# Editing a minibinder against Fucolectin-1-like

The target is Fucolectin-1-like from Perciformes.

Target sequence: MEGQYVTIVIRGRAEFLTLCEVEVTVQPSGTINIAKGGKVTQSSIAFYGYPQRAVDGNLASSYTQKSCTHTRKQRNPWWRLDLQKTYRINTVTITNRKDCCSDRINGAEIRVGNSLHGRPNPICAVISSIEAGTSKTFECNGMEGQYVTIVIRGRREFLTLCEVEVTGTEAK

Starting binder sequence: DEELYRMYMGLARAVEAAGVSAKTAKELIDAFENELQRIARLRRGEDSEEADDLANEYYREYQ

This is the structural model for those sequences.
Amino acid sequence: MEGQYVTIVIRGRAEFLTLCEVEVTVQPSGTINIAKGGKVTQSSIAFYGYPQRAVDGNLASSYTQKSCTHTRKQRNPWWRLDLQKTYRINTVTITNRKDCCSDRINGAEIRVGNSLHGRPNPICAVISSIEAGTSKTFECNGMEGQYVTIVIRGRREFLTLCEVEVTGTEAK
Amino acid sequence: DEELYRMYMGLARAVEAAGVSAKTAKELIDAFENELQRIARLRRGEDSEEADDLANEYYREYQ
């Protein structure tokens, strides 16, 4: 954020304003989670694990807390975020399931690009592993794309994601 | 398939409470999920795992 002034006001009445400590933390535009509440789809749905659960801001990682996505067991399962504009993607942070099956995500690809069909978008990162119930941040280093996709390719597997957070800036 | 979901949640909850190893949890959950998916396929009139793969038309077409 670039600004000169931070103002704290009590409106509509006469009061003493008493402050013991004020801390102002500035967040550069590229550090805000642009995935939250976003337009998402996935290859299939099982056990009521809708794709929106990965972008609802709820970092709970036990499946019984109703905060994780779930596909069917199928070849090349995927989850996709549509940012609706091209962004330069800085980071993607993924929260993995804790109650079971944390290795299902091993080898999944994080892909960033503008293609919906045809050729797969470029790989930002390959997820070697994410410890159960933890989050791991992957650097995409300004790769440009409208779509962020997480896919397990080359095998039949379930894809479960408890949260996906994306930082980046709009591209022109 | 609310019935299958409740069965899954019941097992998932029990496995978590038991505090078993990550390997044991995976083995139990995998086996149960595979069986529940098989039952779900049968209720849809589908007799093979290929039906679940066909639900993923976009990625199958590009593999």
């Amino acid at each position: 954020m670039e600004g000169q002034y931070v103002t704290i006001v009590i409106r509509g009445r006469a009061e003493f304003l008493t402050l013991c400590e004020v801390e102002v933390t500035v967040q550069p535009s590229g550090t805000i989670n642009i995935a939250k509440g976003g337009k998402v789809t996935q290859s299939s749905i099982a056990f009521y694990g809708y794709p929106q659960r990965a972008v609802d801001g709820n970092l709970a990682s036990s499946y019984t807390q109703k905060s994780c996505t779930h596909t069917r067991k199928q070849r090349n399962p995927w989850w996709r975020l549509d940012l609706q504009k091209t962004y330069r993607i800085n980071t993607v942070t993924i929260t993995n399931r804790k109650d079971c099956c944390s290795d299902r995500i091993n080898g999944a690809e994080i892909r960033v690009g503008n293609s919906l069909h045809g050729r797969p978008n470029p790989i930002c990162a390959v997820i070697s592993s994410i410890e159960a119930g933890t989050s791991k941040t992957f650097e995409c280093n300004g790769m440009e794309g409208q779509y962020v996709t997480i896919v397990i390719r080359g095998r039949r597997e379930f894809l479960t994601l408890c949260e996906v957070e994306v930082t980046g800036t709009e591209a022109k | 398939d609310e019935e299958l979901y409740r069965m899954y949640m019941g097992l998932a909850r029990a496995v978590e409470a038991a505090g078993v190893s990550a390997k044991t949890a995976k083995e139990l959950i995998d086996a149960f999920e595979n069986e529940l998916q098989r039952i779900a396929r049968l209720r849809r009139g589908e007799d093979s795992e290929e039906a679940d793969d066909l639900a993923n038309e976009y990625y199958r077409e590009y593999q």

All structures and binding outcomes here are predictions from modelled complexes, not measurements.

## Ala25 to Ile and Asp53 to Gln

Would Ala25 to Ile with Asp53 to Gln tighten or loosen the grip on the target? Loosen it greatly, the prediction says.

In the starting design, Ala25 only grazes the target, while Asp53 forms a salt bridge with target Arg156 and hydrogen-bonds to the backbone of target Arg75. Glutamine lacks the charge for that bridge, but the candidate has no reliable placement, and either edit could be responsible.

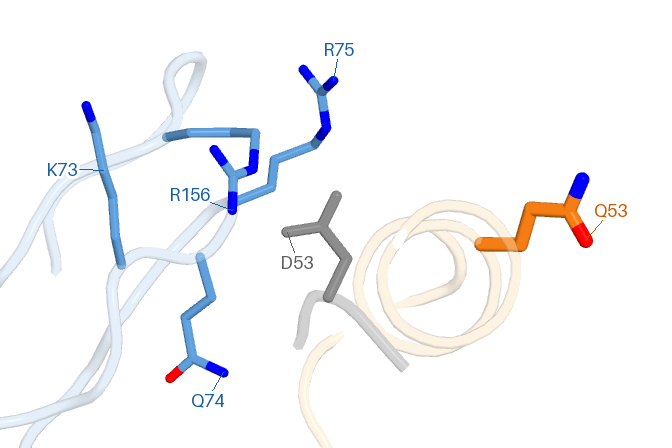
Asp53 to Gln overlaid on the earlier pose, with the old side chain gray, the new one orange, and target residues including Arg75 and Arg156 blue. Here and below, any dashes link polar atoms that lie close in one sampled model; only those that persist from model to model count as bonds in the text.

## Glu33 to Tyr and Tyr59 to Met

Are Glu33 to Tyr and Tyr59 to Met likely to hurt the interaction? Yes, they likely hurt it badly.

Glu33, in the second helix, forms salt bridges with the target's Arg97 and Arg104, hydrogen-bonds to its His70 and rests against its Phe47 and Phe158. Binder Tyr59 merely brushes target Asn76. The candidate's position is uncertain, and losing the acid is a plausible but unisolated cause.

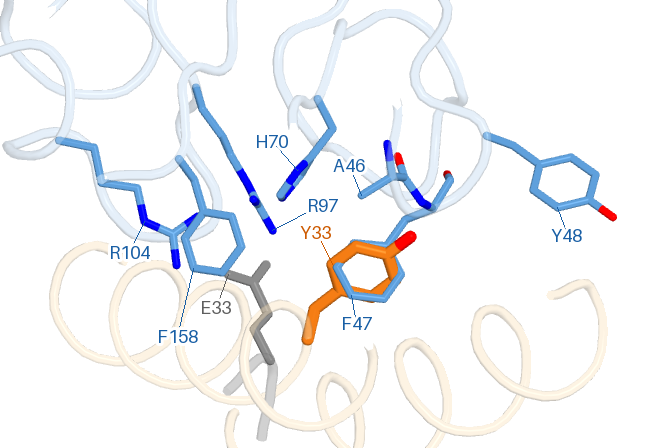
Glu33 to Tyr overlaid on the earlier pose, with target Phe47, His70, Arg97 and Arg104.

## Glu33 to Leu

Is binding diminished in the Glu33 to Leu candidate? Yes, predicted binding is sharply diminished.

No dependable complex emerges. Leucine might suit the target's two phenylalanines, but it offers nothing to the arginines or histidine. This single edit suggests that hydrophobic packing cannot replace the glutamate's polar bonds.

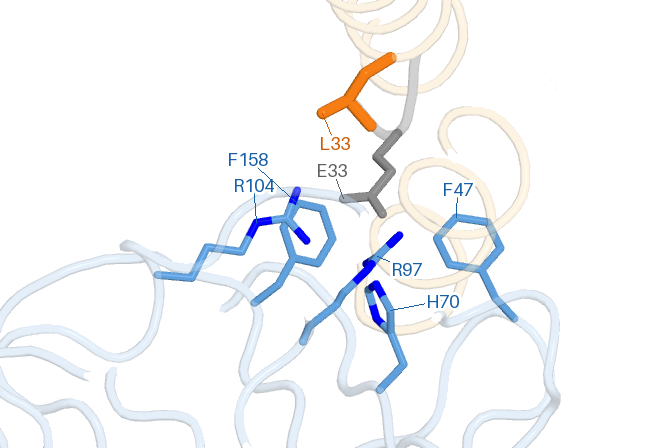
Glu33 to Leu overlaid on the earlier pose, with target Phe47, Arg97, Arg104 and Phe158.

## Glu33 to Ile and Glu49 to Gln

Would Glu33 to Ile with Glu49 to Gln tighten or loosen the grip? It is expected to loosen considerably.

Glu49, in the third helix, lies against target Arg156 and forms a salt bridge with it. Both edits thus remove an acid facing arginine. The candidate finds no clear seat, and the cost of losing Glu49 alone remains unknown.

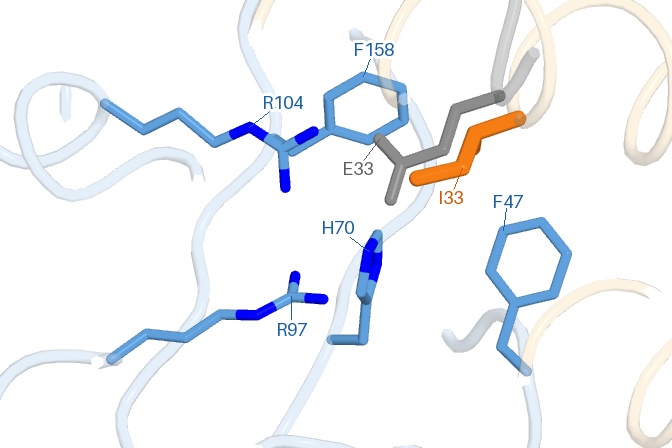
Glu33 to Ile, with target Phe47, His70, Arg97 and Arg104.

## Asp53 to Ser and Tyr59 to Leu

Are Asp53 to Ser and Tyr59 to Leu likely to hurt the interaction? Yes, the predicted harm is large.

Serine is shorter than aspartate and neutral, so it cannot keep the salt bridge to target Arg156. Tyr59 has little contact to lose, which casts suspicion on position 53, though the paired edits and uncertain pose leave this unsettled.

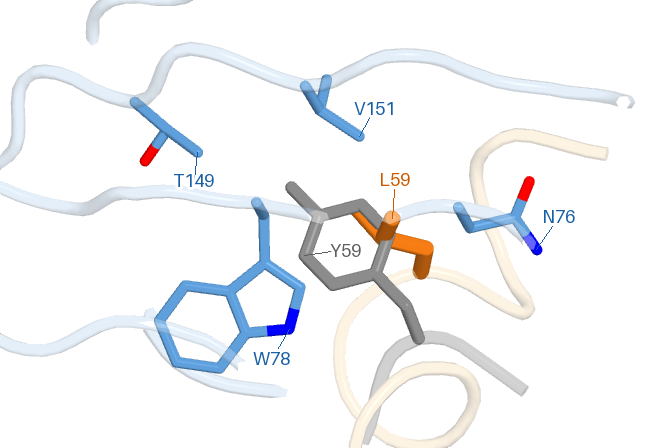
Tyr59 to Leu, with target Asn76, Trp78, Thr149 and Val151.

## Glu33 to Asn

Is binding diminished with Glu33 to Asn? Yes, severely, according to the prediction.

Asparagine can hydrogen-bond, yet this candidate also lacks a trustworthy pose. Polarity alone seems insufficient: the site between target Arg97 and Arg104 probably needs glutamate's negative charge, and perhaps its reach.

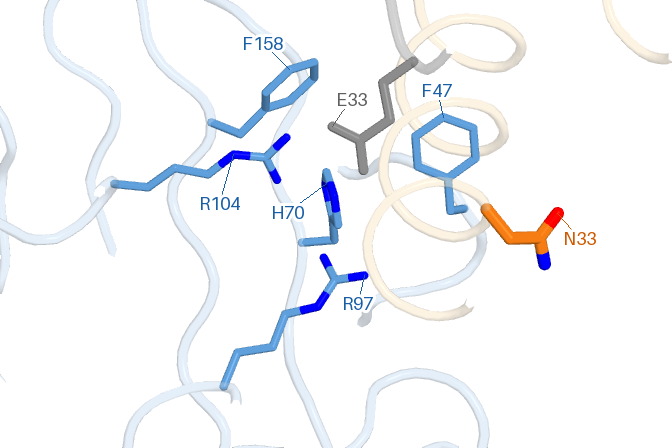
Asn in place of Glu33, overlaid on the earlier pose, with target His70, Arg97 and Arg104.

## Glu2 to Asp and Tyr62 to His

Would Glu2 to Asp with Tyr62 to His tighten or loosen the grip? Loosen it, in the modelled complex.

Asp2 hydrogen-bonds to target Tyr48, which Glu2 hardly reaches. In the binder's tail, His62 meets target Pro120, whereas Tyr62 has no stable partner. These gains do not explain the decline, and the starting sequence remains the working design.

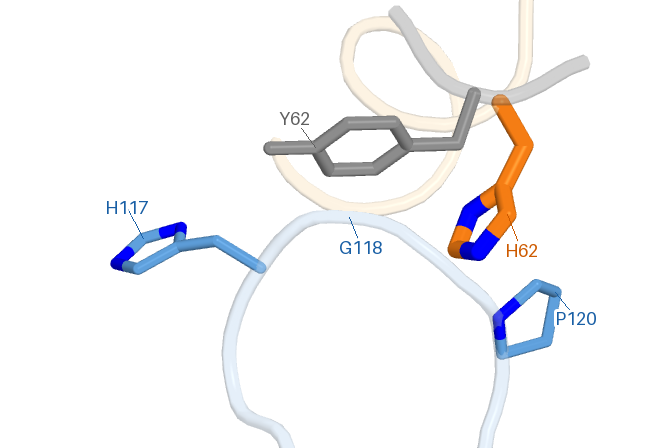
Tyr62 to His, with target His117, Gly118 and Pro120.

## Ala12 to Leu and Tyr58 to Glu

Are Ala12 to Leu and Tyr58 to Glu likely to hurt the interaction? No, they should actually help, and this candidate becomes the working design.

Both original residues only skim the target. Leu12 extends from the first helix to pack against target Tyr63 and Thr64. Glu58, in the tail, lies against target Trp78 and forms a salt bridge with target Arg80. Added packing and charge pairing apparently outweigh the contacts lost by binder Glu16 and Ile29, though neither edit can claim the gain alone.

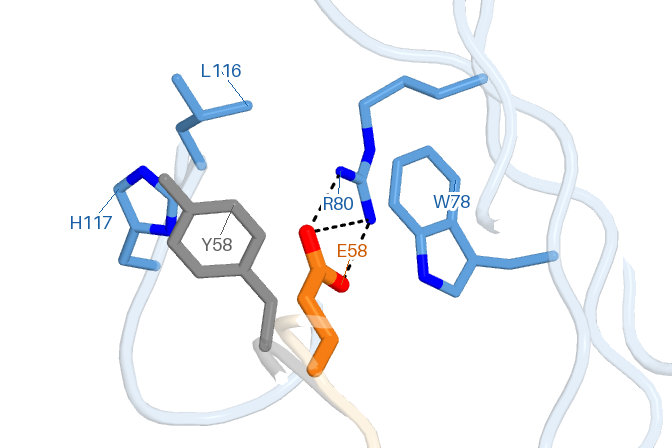
Tyr58 to Glu, with target Trp78, Arg80, Leu116 and His117.

## Tyr8 to Arg

Is binding diminished in the Tyr8 to Arg candidate? Yes, computed binding is weaker.

Tyr8, in the first helix, sits against the target's Phe47 and Tyr63 and hydrogen-bonds to its Arg97. Arginine keeps only the Phe47 contact and brings a positive charge near Arg97, probably causing repulsion. Binder Lys26 also loses its salt bridge to target Asp103.

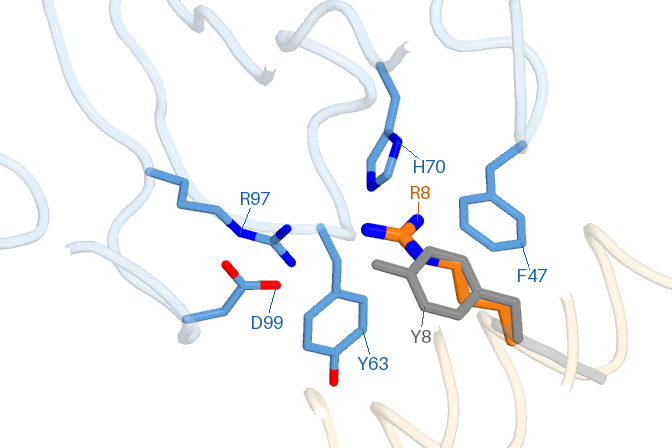
Tyr8 to Arg, with target Phe47, Tyr63 and Arg97.

## Ile29 to Glu

Would Ile29 to Glu tighten or loosen the grip? The prediction is a much looser grip.

Ile29, in the second helix, packs against target Cys100. Glutamate keeps that contact and gains a salt bridge to target Arg97, but it sits near the negative target Asp99, and binder Glu33 loses its own bridge to Arg97. The new acid seems to compete with a better-placed one.

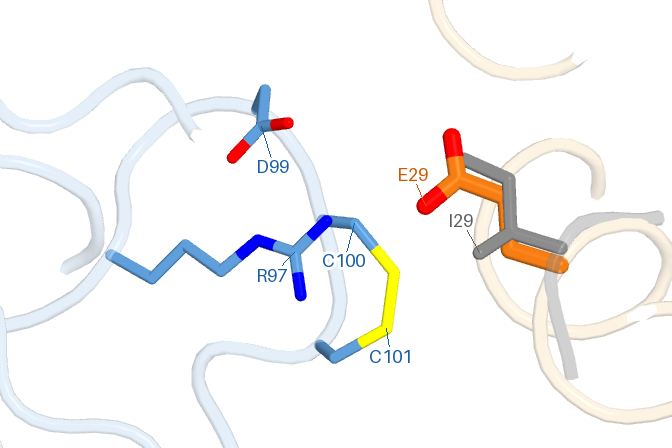
Ile29 to Glu, with target Arg97, Asp99 and Cys100.

## Met9 to Leu and Tyr62 to Gln

Are Met9 to Leu and Tyr62 to Gln likely to hurt the interaction? Yes, they likely hurt it.

Met9 spans target Tyr63, Thr64 and Lys66, while leucine reaches only Thr64. In the current working design, Tyr62 nestles among target Asn76, Pro120, Val151 and Arg153 and hydrogen-bonds to target Arg80. Glutamine just grazes Arg153. Lost packing at either position could account for the drop.

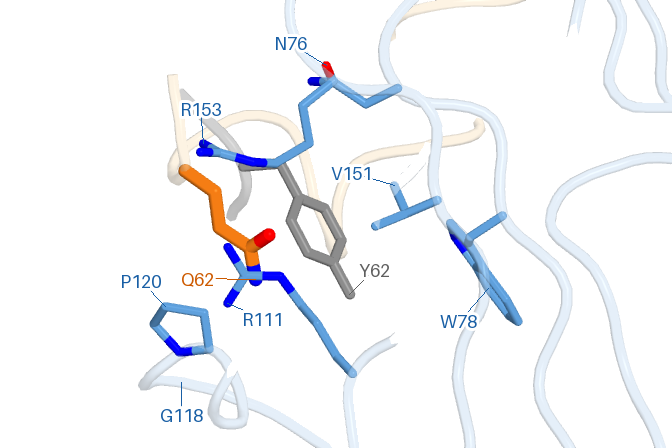
Tyr62 to Gln, with target Asn76, Pro120, Val151 and Arg153.

## Asp53 to Asn

Is binding diminished with Asp53 to Asn? Yes, it is predicted to fall steeply.

Asparagine has nearly the same shape and keeps the hydrogen bond to the backbone of target Arg75. However, it loses the packing against that residue and the salt bridge to target Arg156. So close a substitution points to the negative charge as the important feature.

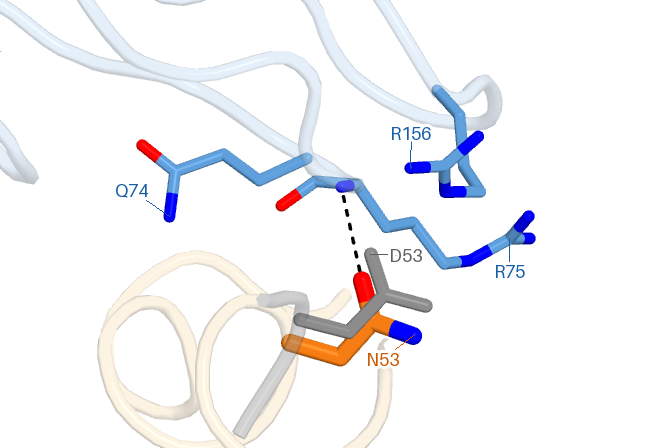
Asp53 to Asn, with target Gln74, Arg75 and Arg156.

## Asp53 to Tyr

Would Asp53 to Tyr tighten or loosen the grip? Loosen it markedly, by prediction.

The bulky, neutral ring makes no lasting contact with target Arg75, Arg156 or anything else on the target. Nearby, binder Asp52 loses its backbone hydrogen bond to target Gln74, and Glu58 loses its packing against target Trp78. The disturbance appears to spread beyond the edited position.

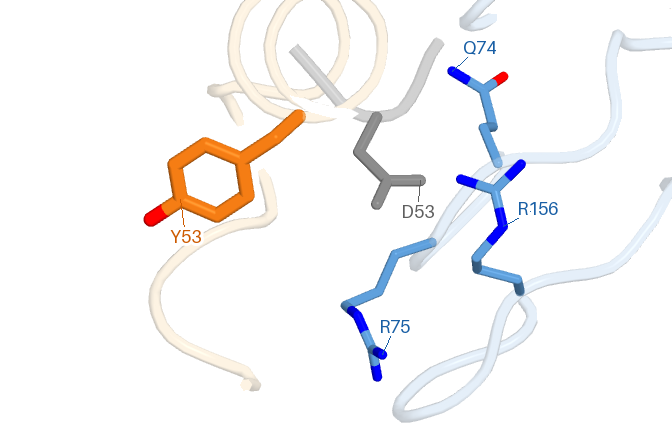
Asp53 to Tyr, with target Gln74, Arg75 and Arg156.

## Asp1 to Phe and Asn56 to Leu

Are Asp1 to Phe and Asn56 to Leu likely to hurt the interaction? Yes, they are expected to hurt it a great deal.

Position 1 scarcely meets target Tyr48 with either side chain. Asn56, just past the third helix, hydrogen-bonds to target Trp78 and to the backbone of target Arg75 and Asn76. Leucine's side chain cannot make such bonds and only brushes target Ser43. That makes it the likelier cause, although it is not tested alone.

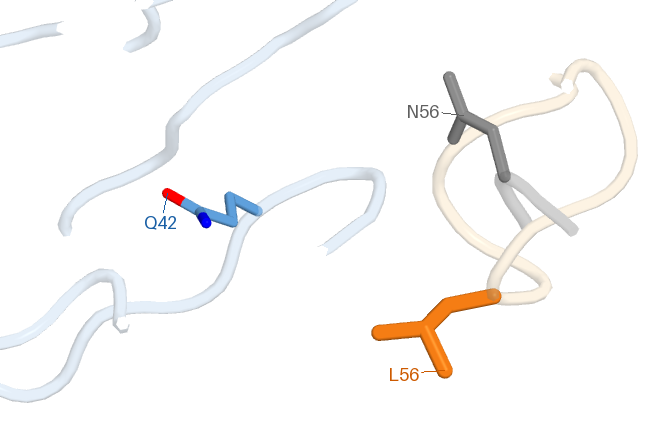
Asn56 to Leu with the old binder overlaid on the new pose, beside target Gln42.

## Asp30 to Glu

Is binding diminished with Asp30 to Glu? No, predicted binding is enhanced, and the edit joins the working design.

Both acids form a salt bridge from the second helix to target Arg104, but the longer glutamate also packs against target Cys101. That extra reach seems worth the closer approach to the negative target Asp103, and the loss of binder Lys26's packing there. Lys26 also no longer sits near the like-charged Arg104, which may help.

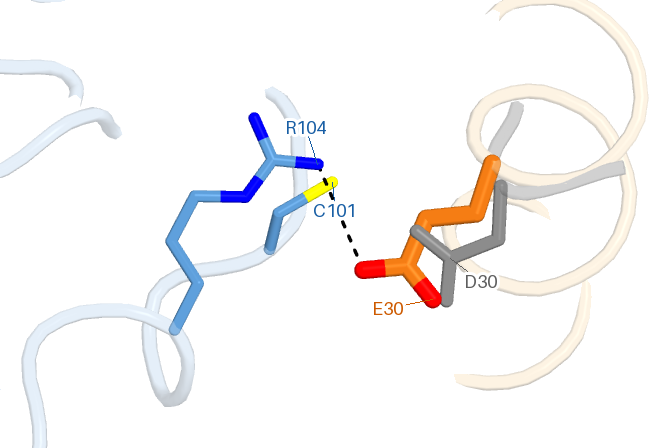
Asp30 to Glu, with target Cys101 and Arg104.

## Met9 to Ile

Would Met9 to Ile tighten or loosen the grip? Neither, likely, so the working design keeps methionine.

Isoleucine preserves the first helix's packing against target Tyr63 and Thr64 but loses target Lys66. That contact therefore looks dispensable. The earlier leucine candidate also lost Tyr63 and carried a second edit, so the results are compatible.

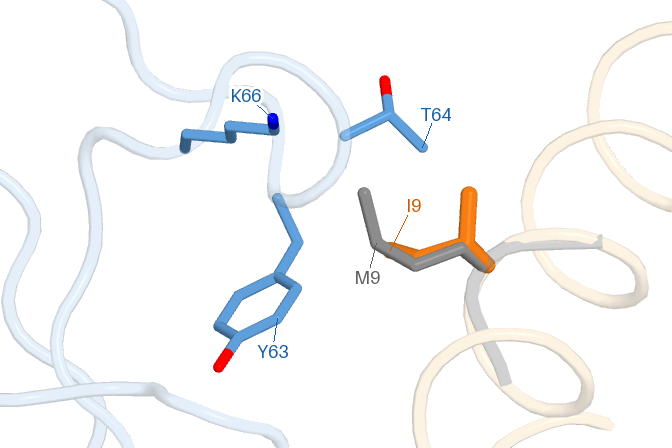
Met9 to Ile, with target Tyr63, Thr64 and Lys66.

## Gln37 to Lys and Gln63 to Met

Are Gln37 to Lys and Gln63 to Met likely to hurt the interaction? Yes, the predicted loss is substantial.

Gln37, in the second helix, rests against target Phe158, while the binder's terminal Gln63 has only glancing contacts. Lysine adds positive charge near an arginine-rich surface and may be repelled, but with paired edits and no credible pose this remains conjecture.

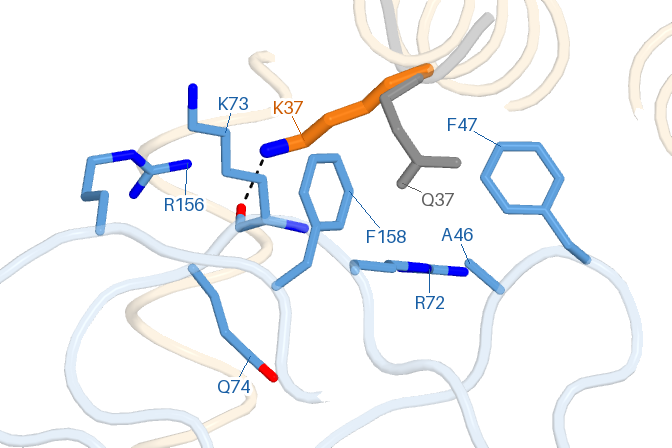
Gln37 to Lys, with target Arg72, Lys73, Arg156 and Phe158.

## What this target wants from a binder

The best design carries Ala12 to Leu, Asp30 to Glu and Tyr58 to Glu. It is predicted to bind far better than the starting design, with a confidently modelled interface.

Final binder sequence: DEELYRMYMGLLRAVEAAGVSAKTAKELIEAFENELQRIARLRRGEDSEEADDLANEEYREYQ

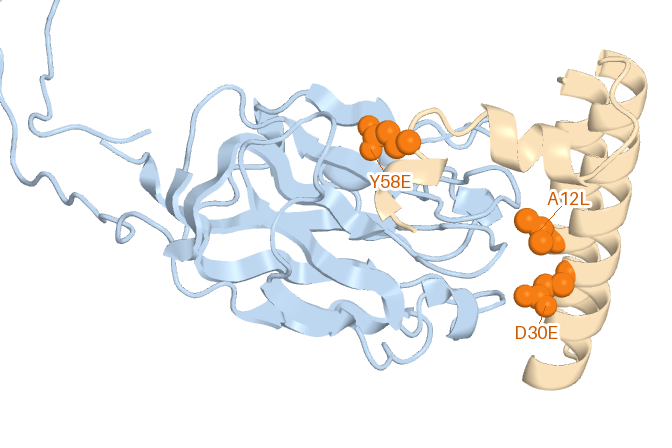
The whole final complex, with the target pale blue, the binder pale orange and the side chains that differ from the start as orange spheres.

Above all, the predictions favor acids placed against the target's arginines. Binder Glu33 pairs with Arg97 and Arg104, and Asp53 with Arg156; every candidate replacing either fares far worse. Position 30 prefers glutamate to aspartate beside Arg104. Glu58, facing Arg80, is supported only together with Leu12.

They also favor an aromatic and hydrophobic first helix, with binder Tyr8, Leu12 and methionine or isoleucine at position 9 covering target Phe47, Tyr63 and Thr64. Ile29 suits the spot beside target Cys100. On evidence from paired edits, Asn56 is worth keeping for its hydrogen bonds, and Tyr62 and Gln37 for their packing.

The predictions argue against neutralizing positions 33 or 53, even with an amide, and against a positive charge beside target Arg97. Extra acids need care too: one at position 29 approaches target Asp99 and appears to take Arg97 away from binder Glu33.